Researcher: The target is a DksA C4-type domain-containing protein from Chloroflexota.

Target sequence: MGRWLSAEQVRAVAAVMRLFVEDDLANGVSPTRGLWCDACERVRPAPGFIRYEQRQVCNACATEYEIQRARGLVRSIKEYLTAIRARRNAERP

Starting minibinder: SVDRAVRVFLEIFPGVKPSELRVREISDDTVEVTAGSKRARLEFDPGDLPAALRVGNVLIQISRDRVSVYLFDPQ

This is the structural model for those sequences.
Amino acid sequence: MGRWLSAEQVRAVAAVMRLFVEDDLANGVSPTRGLWCDACERVRPAPGFIRYEQRQVCNACATEYEIQRARGLVRSIKEYLTAIRARRNAERP
Amino acid sequence: SVDRAVRVFLEIFPGVKPSELRVREISDDTVEVTAGSKRARLEFDPGDLPAALRVGNVLIQISRDRVSVYLFDPQ
Repeated sequence: MGRWLSAEQVRAVAAVMRLFVEDDLANGVSPTRGLWCDACERVRPAPGFIRYEQRQVCNACATEYEIQRARGLVRSIKEYLTAIRARRNAERP
Repeated sequence: SVDRAVRVFLEIFPGVKPSELRVREISDDTVEVTAGSKRARLEFDPGDLPAALRVGNVLIQISRDRVSVYLFDPQ
């Protein structure tokens, strides 16, 4: 059973993740540079990528993961990746 | 750190006017922002990029860097 987060709590996670994007841009990471996201399985803009152990995840997916972790729905990046892959497979026509 | 803390605070509480903000630098890496009854404390790792977030009673740590945010409004 997960934990309910207030809108303020969700926005706090998102705000911190945006700081990582802004810090990367300020440090010269090009917004046109692409990196492979292990979560959404696409090339995504490099600013704000987060490395979780042996995985790299774009800012958007990392934000969703951190919200789900705060809610207690997943305990690790591995659990998150397993869940989204299972969901994606179940939604294929 | 102050600029970052204010930006985070305004994203958490988007209805707050900048003129209502009070900022308190507790230490080199910790800033508290208030606006009326709304209050947040942000802790940044010294010399590192922002990291994990603590939201309300939940500490969120991100492997890249650490940022802790404490919300003092009722849960």

Modeller: Every structure and outcome here is a computed prediction, with no experiment behind it.

Researcher: What do Arg4→Asp and Arg64→Gly do to the binder?

Modeller: They are predicted to weaken binding greatly. In the starting design, Arg4 forms a salt bridge with target Asp23, while Arg64 pairs with target Asp24, lies against Phe20 and Ile50, and hydrogen-bonds to the Phe49 backbone. The mutant has no reliable pose, plausibly because it gives up both positive charges facing this acidic patch.

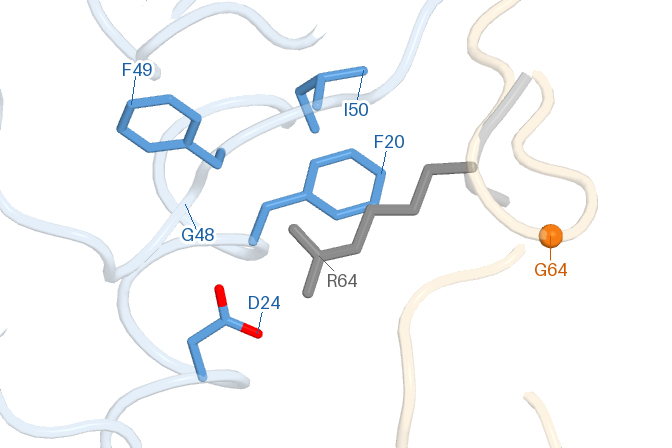
Arg64→Gly near target Phe20, Asp24, Phe49 and Ile50, with the old side chain gray, the new orange and target residues blue. These views use one predicted model apiece and draw its polar contacts as dashes; the text follows the consensus of the predictions, so the two can differ.

Researcher: And Pro50→Asn with Ile62→Val?

Modeller: Predicted affinity is about unchanged, so the starting design remains the incumbent. Neither residue at binder position 50 holds a steady contact. The pose shifts, and Val62 meets target Val16 and Phe20, where isoleucine met Met17, Phe20 and Glu66. New contacts from binder Leu49 and Asn57 may offset losses such as Arg4's salt bridge.

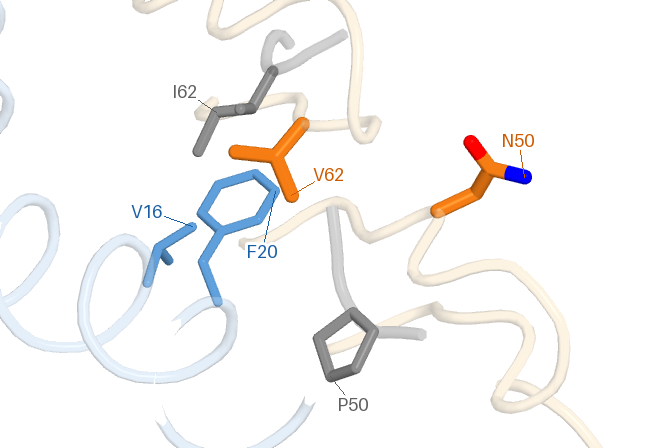
Ile62→Val and Pro50→Asn with target Val16 and Phe20, the old binder laid onto the new pose.

Researcher: What about Ser37→Asp and Val58→Met?

Modeller: This mutant ranks higher and becomes the incumbent. Binder position 37 stays out of contact, but Met58, on a strand, reaches target Gln9 and Val13, which valine did not. As the pose shifts, binder Asn57 hydrogen-bonds to target Gln9 and binder Ile60 gains target Val16. Methionine's longer, flexible chain may help, though neither substitution appears alone.

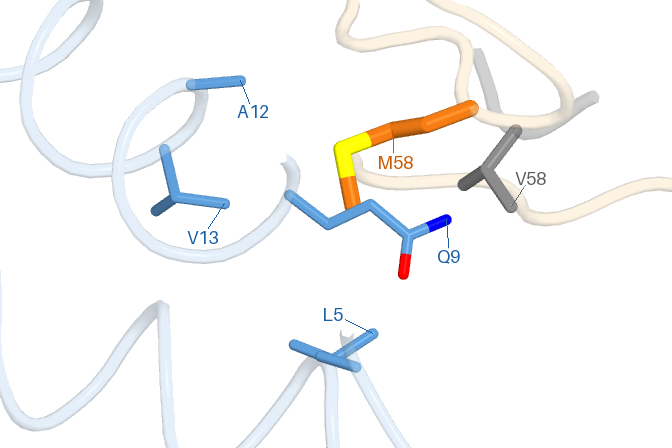
Val58→Met near target Gln9 and Val13, the old binder laid onto the new pose.

Researcher: How do Leu53→Val and Ile60→Arg fare?

Modeller: Predicted affinity decreases. Val53 keeps leucine's contacts with target Ala12 and Val16. Arg60, however, leaves the nonpolar patch of target Ala12, Val13 and Val16 that isoleucine covered. It hydrogen-bonds to the target's Ala70 backbone but sits near Arg3 and Arg69, where repulsion is likely. In the shifted pose, binder Met58 also loses its contacts.

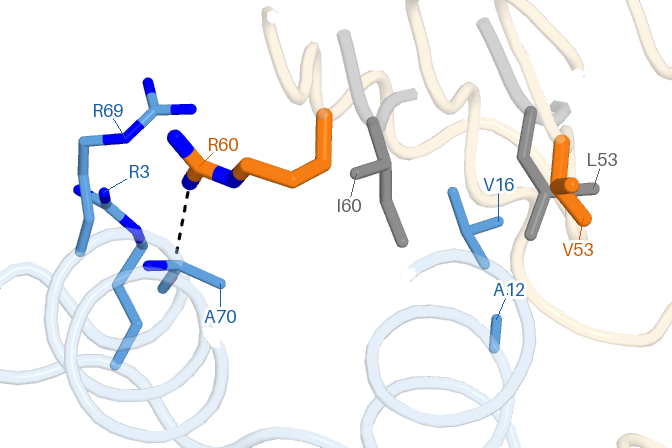
Ile60→Arg and Leu53→Val with target Arg3, Ala12, Val16 and Arg69, the old binder laid onto the new pose.

Researcher: Suppose we combine Ile12→Gly with Met58→Val?

Modeller: That is expected to be a weaker binder. Ile12, in the binder's first helix, rests against target Glu8 and Ala12. Glycine preserves only the backbone hydrogen bond to target Arg11. Val58 touches target Gln9 but misses Val13, and the pose moves. Both substitutions remove nonpolar surface, so either could be responsible.

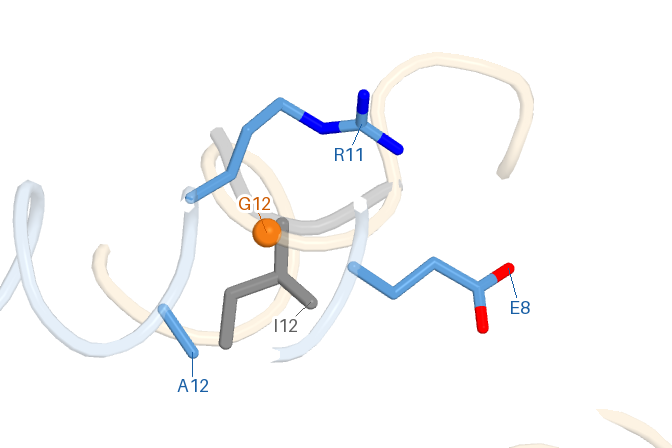
Ile12→Gly beside target Glu8, Arg11 and Ala12.

Researcher: What happens with Ile12→Arg and Val67→Ile?

Modeller: The mutant ranks far lower, and its placement on the target is too uncertain to read contacts from. The incumbent's Val67 touches target Phe20 and Glu66, and isoleucine is a modest enlargement. Arg12 seems the more disruptive change, putting a long, positive chain by target Ala12 and Arg11, but this pair cannot separate them.

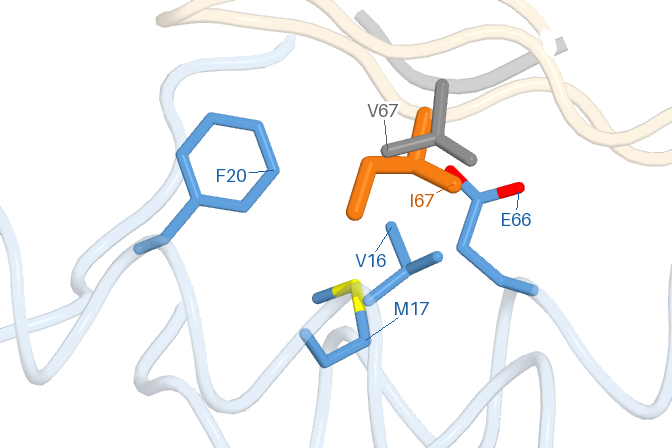
Val67→Ile near target Val16, Met17, Phe20 and Glu66.

Researcher: And Glu11→Pro plus Asn57→Phe?

Modeller: Together they are predicted to weaken binding. Binder Glu11 lies against target Ala15 and forms a salt bridge with Arg18, whereas proline only grazes target Arg11 and may strain the helix. Phe57 loses asparagine's hydrogen bond to target Gln9 and finds no replacement. A new salt bridge from binder Lys38 to target Glu8 apparently cannot compensate.

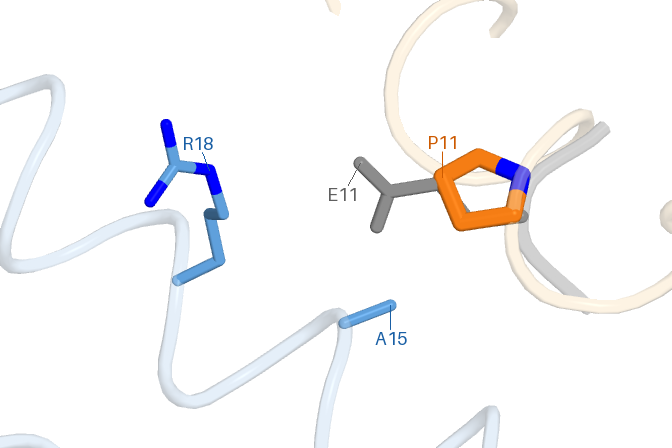
Glu11→Pro beside target Ala15 and Arg18.

Researcher: What comes of Ile12→Val and Pro14→Ala?

Modeller: Predicted affinity decreases sharply. Val12 retains isoleucine's contacts, Ala14 only brushes the target Arg11 that proline leaned against, and binder Glu11 fits less closely against target Arg18. These small changes do not explain so large a drop. Proline's rigidity may matter in the loop after the helix.

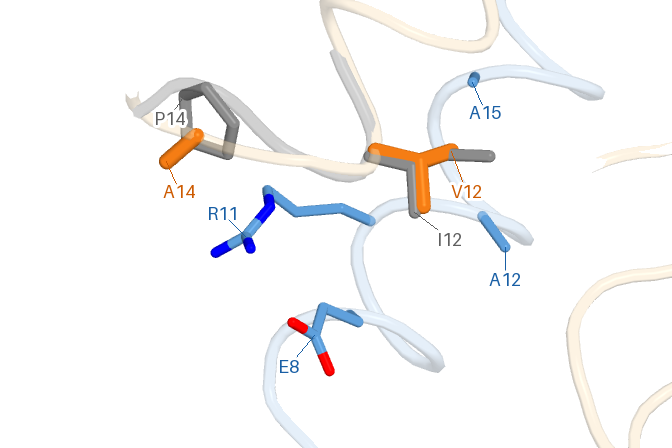
Ile12→Val and Pro14→Ala near target Glu8, Arg11 and Ala12.

Researcher: How about Arg7→Phe with Pro50→Gln?

Modeller: That mutant ranks lower. Phe7 lies against target Arg18, but the salt bridge from Arg7 to target Glu22 is gone. Pro50, which touches target Leu19 in this incumbent, gives way to a glutamine with no lasting contact. Either loss could contribute.

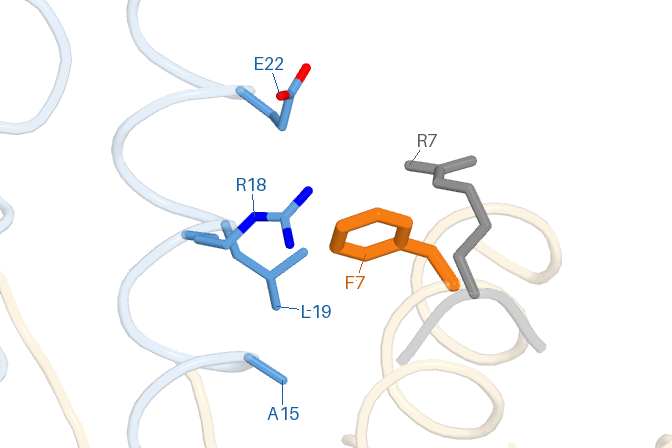
Arg7→Phe near target Arg18, Leu19 and Glu22.

Researcher: What does Ile12→Phe do alone?

Modeller: It is expected to be a much weaker binder, and no dependable pose emerges. Being nonpolar is evidently not enough here. A rigid ring probably cannot fit where isoleucine sits against target Glu8 and Ala12. Since smaller residues also feature in lower-ranked mutants, this site may need isoleucine's particular shape.

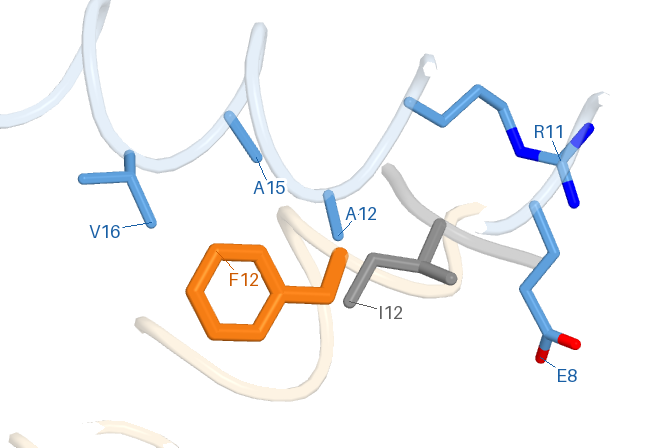
Ile12→Phe near target Glu8, Arg11, Ala12 and Ala15.

Researcher: And Glu11→Asp together with Ile12→Gln?

Modeller: The pair is predicted to weaken binding substantially. The shorter Asp11 keeps the salt bridge to target Arg18 but loses Ala15. Polar Gln12 keeps target Ala12 and the backbone bond to Arg11 but loses Glu8. Binder Leu53 and Met58 also lose contacts, suggesting that preserving the charge pair cannot make up for a looser fit.

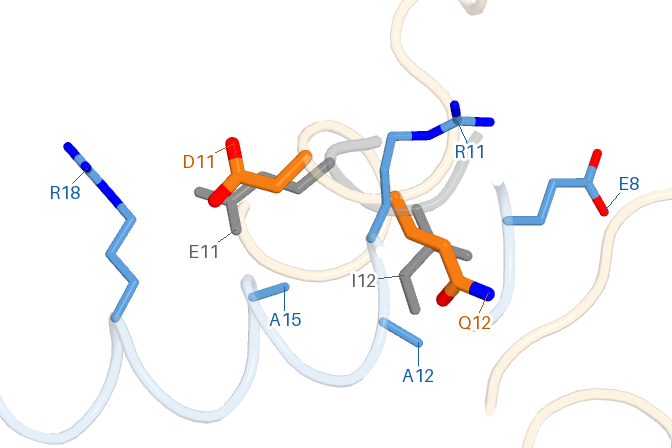
Glu11→Asp and Ile12→Gln with target Glu8, Ala12, Ala15 and Arg18.

Researcher: Where does Leu53→Tyr with Arg64→Gly land?

Modeller: It ranks far below the incumbent. Tyr53 keeps target Val16 but loses Ala12, perhaps being too bulky for leucine's place. Arg64 only skims target Phe20, Asp24 and Ile50 in this incumbent, and glycine retains just a faint touch on Phe20. Glycine might also loosen the loop, but the two effects cannot be separated.

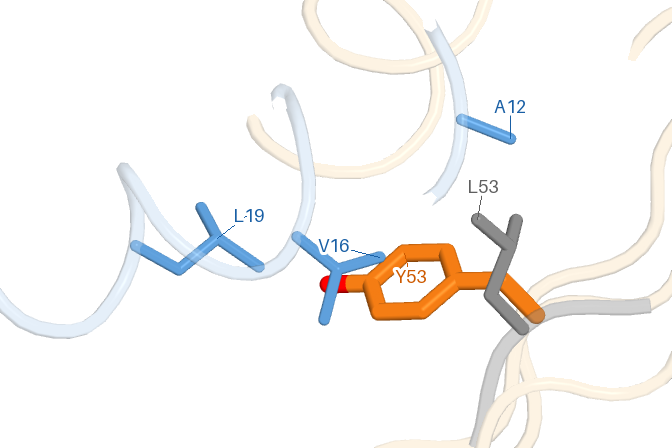
Leu53→Tyr near target Ala12, Val16 and Leu19.

Researcher: What about Gly47→Asp?

Modeller: Predicted affinity increases, making this the new incumbent. Neither residue at this binder loop position has a steady target contact, though binder Arg64 now settles against target Ile50. Aspartate may restrain the loop or alter the charge balance, but the contacts give no direct explanation.

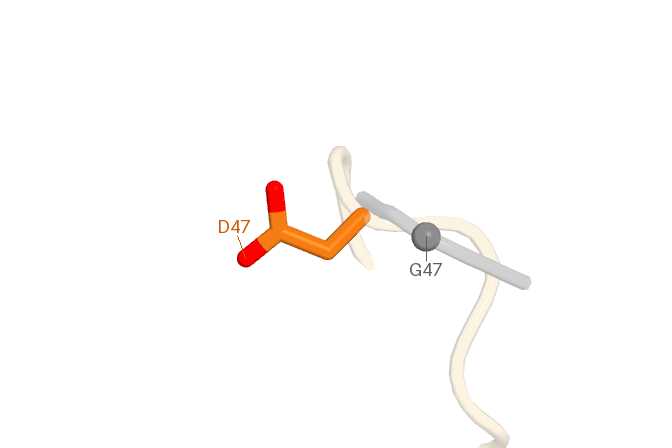
Gly47→Asp, with no target residue near enough to be drawn.

Researcher: And Ile62→Leu?

Modeller: This is expected to be a weaker binder. Leucine touches target Val16 and Phe20 just as isoleucine does, but nearby binder Arg64 loses target Phe20, Ile50 and its hydrogen bond to the Phe49 backbone. Isoleucine and the earlier valine both branch next to the backbone, which suits a strand and may help position the following loop.

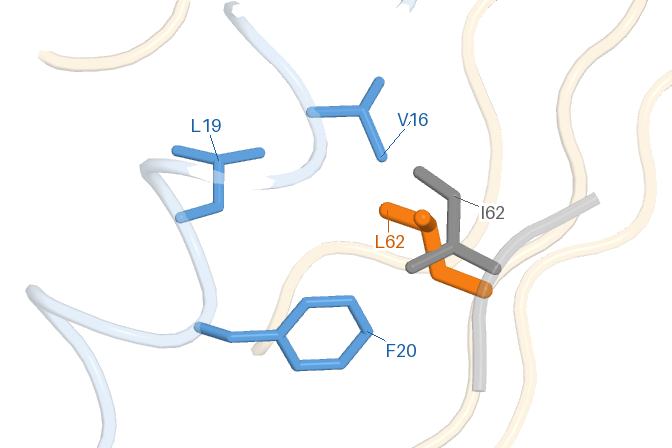
Ile62→Leu near target Val16, Leu19 and Phe20.

Researcher: What follows from Arg4→Ser and Ser63→Arg?

Modeller: They are predicted to strengthen binding, and both enter the incumbent. Ser4 gives up the salt bridge to target Asp23, and position 63 only grazes target Phe20 before and after. The gains lie elsewhere: binder Arg7 closes on target Glu22, binder Val8 meets target Ala15, and binder Val69 forms a backbone hydrogen bond with target Arg3. The helix may seat better, though neither substitution can take sole credit.

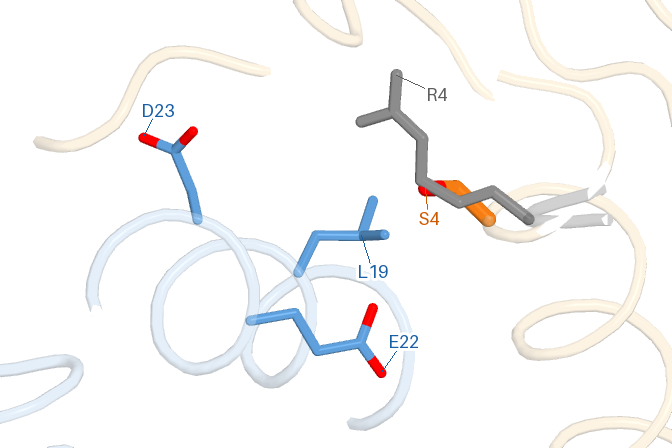
Arg4→Ser near target Leu19, Glu22 and Asp23.

Researcher: What if we make Ser4→Arg and Ile62→Arg?

Modeller: Predicted affinity decreases steeply. Arg4 forms salt bridges with target Glu22 and Asp23, and Arg62 also pairs with Asp23. Yet position 62 loses target Val16, and binder Arg7, Val8 and Arg64 each lose close contact. Added charge pairs seem a poor trade for that fit.

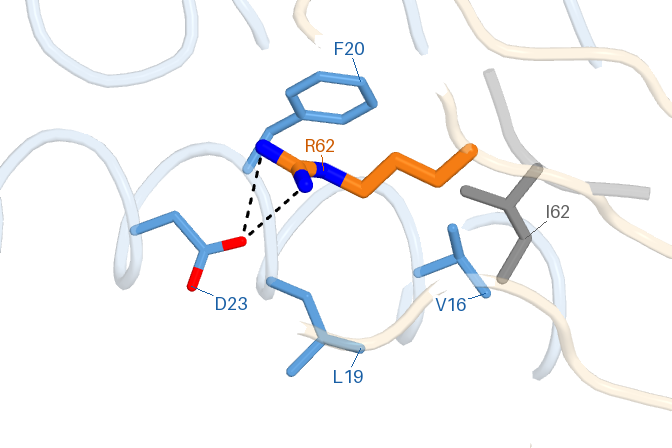
Ile62→Arg near target Val16, Phe20 and Asp23.

Researcher: How does Pro50→Trp with Asp65→Tyr compare?

Modeller: It ranks much lower. Trp50 loses proline's contact with target Leu19 and hardly reaches Phe20, while Tyr65 lies against target Arg51, which aspartate only brushed. The pose shifts, bringing binder Leu42 and Phe44 onto target Leu19 but costing binder Val67 and Val69 contacts. The large rings may favor a less suitable orientation.

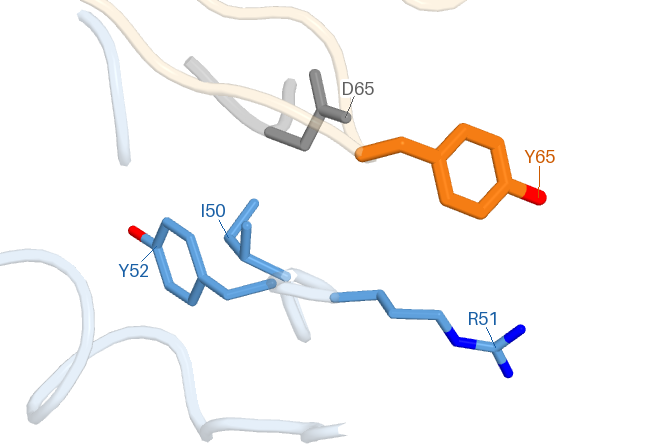
Asp65→Tyr near target Ile50, Arg51 and Tyr52.

Researcher: And Val67→Ile by itself?

Modeller: Predicted affinity holds about level, so the incumbent stays. Isoleucine keeps target Phe20, Glu66 and the backbone hydrogen bond to Arg69, and adds Met17 without evident benefit. That tolerance points to Ile12→Arg as the trouble in the earlier pair, although the background differs.

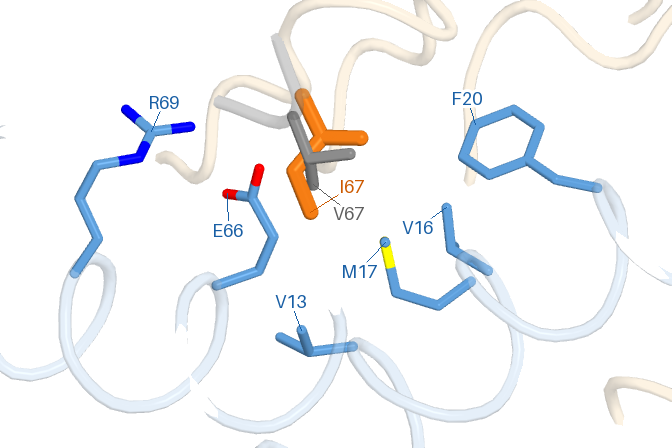
Val67→Ile near target Met17, Phe20, Glu66 and Arg69.

Researcher: Which design is best overall?

Modeller: The one carrying Arg4→Ser, Ser37→Asp, Gly47→Asp, Val58→Met and Ser63→Arg. It ranks far higher than the start, with a confidently predicted interface.

Final sequence: SVDSAVRVFLEIFPGVKPSELRVREISDDTVEVTAGDKRARLEFDPDDLPAALRVGNMLIQIRRDRVSVYLFDPQ

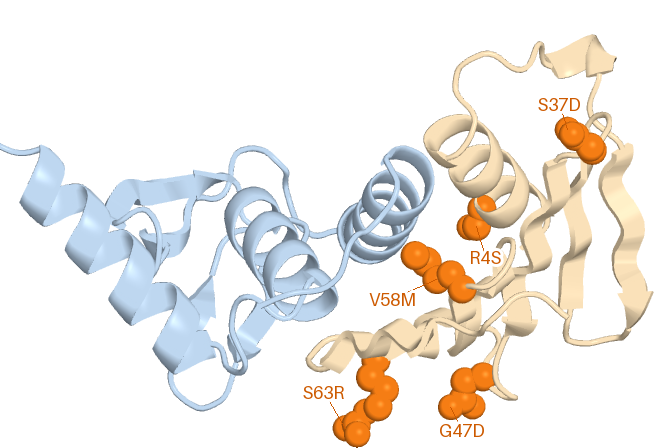
The final complex, with the target pale blue, the binder pale orange and side chains that differ from the start as orange spheres.

Researcher: So what does this target want from a binder?

Modeller: The predictions favor closely fitted nonpolar side chains along the target helix bearing Ala12, Val13, Ala15, Val16, Leu19 and Phe20. On the binder, that means isoleucine at 12, leucine at 53, isoleucine at 60, isoleucine or perhaps valine at 62, and valine or isoleucine at 67. Val8 and Pro50 cover target Leu19, Pro14 meets target Arg11, and Met58 reaches target Gln9.

Around that core, they favor binder Arg7 facing target Glu22, Arg64 facing target Asp24, Asn57 hydrogen-bonding to target Gln9, and Glu11 beside target Ala15 and Arg18. Binder position 4 can be small, and Asp47 helps without touching the target.

They disfavor replacing binder Ile12, above all with phenylalanine, and disfavor leucine at 62. With less certainty, since these come in pairs, they argue against arginine at 60 or 62, large rings at 50 or 53, proline at 11, alanine at 14 and glycine at 64. Extra salt bridges are not favored when they come at the expense of the nonpolar fit.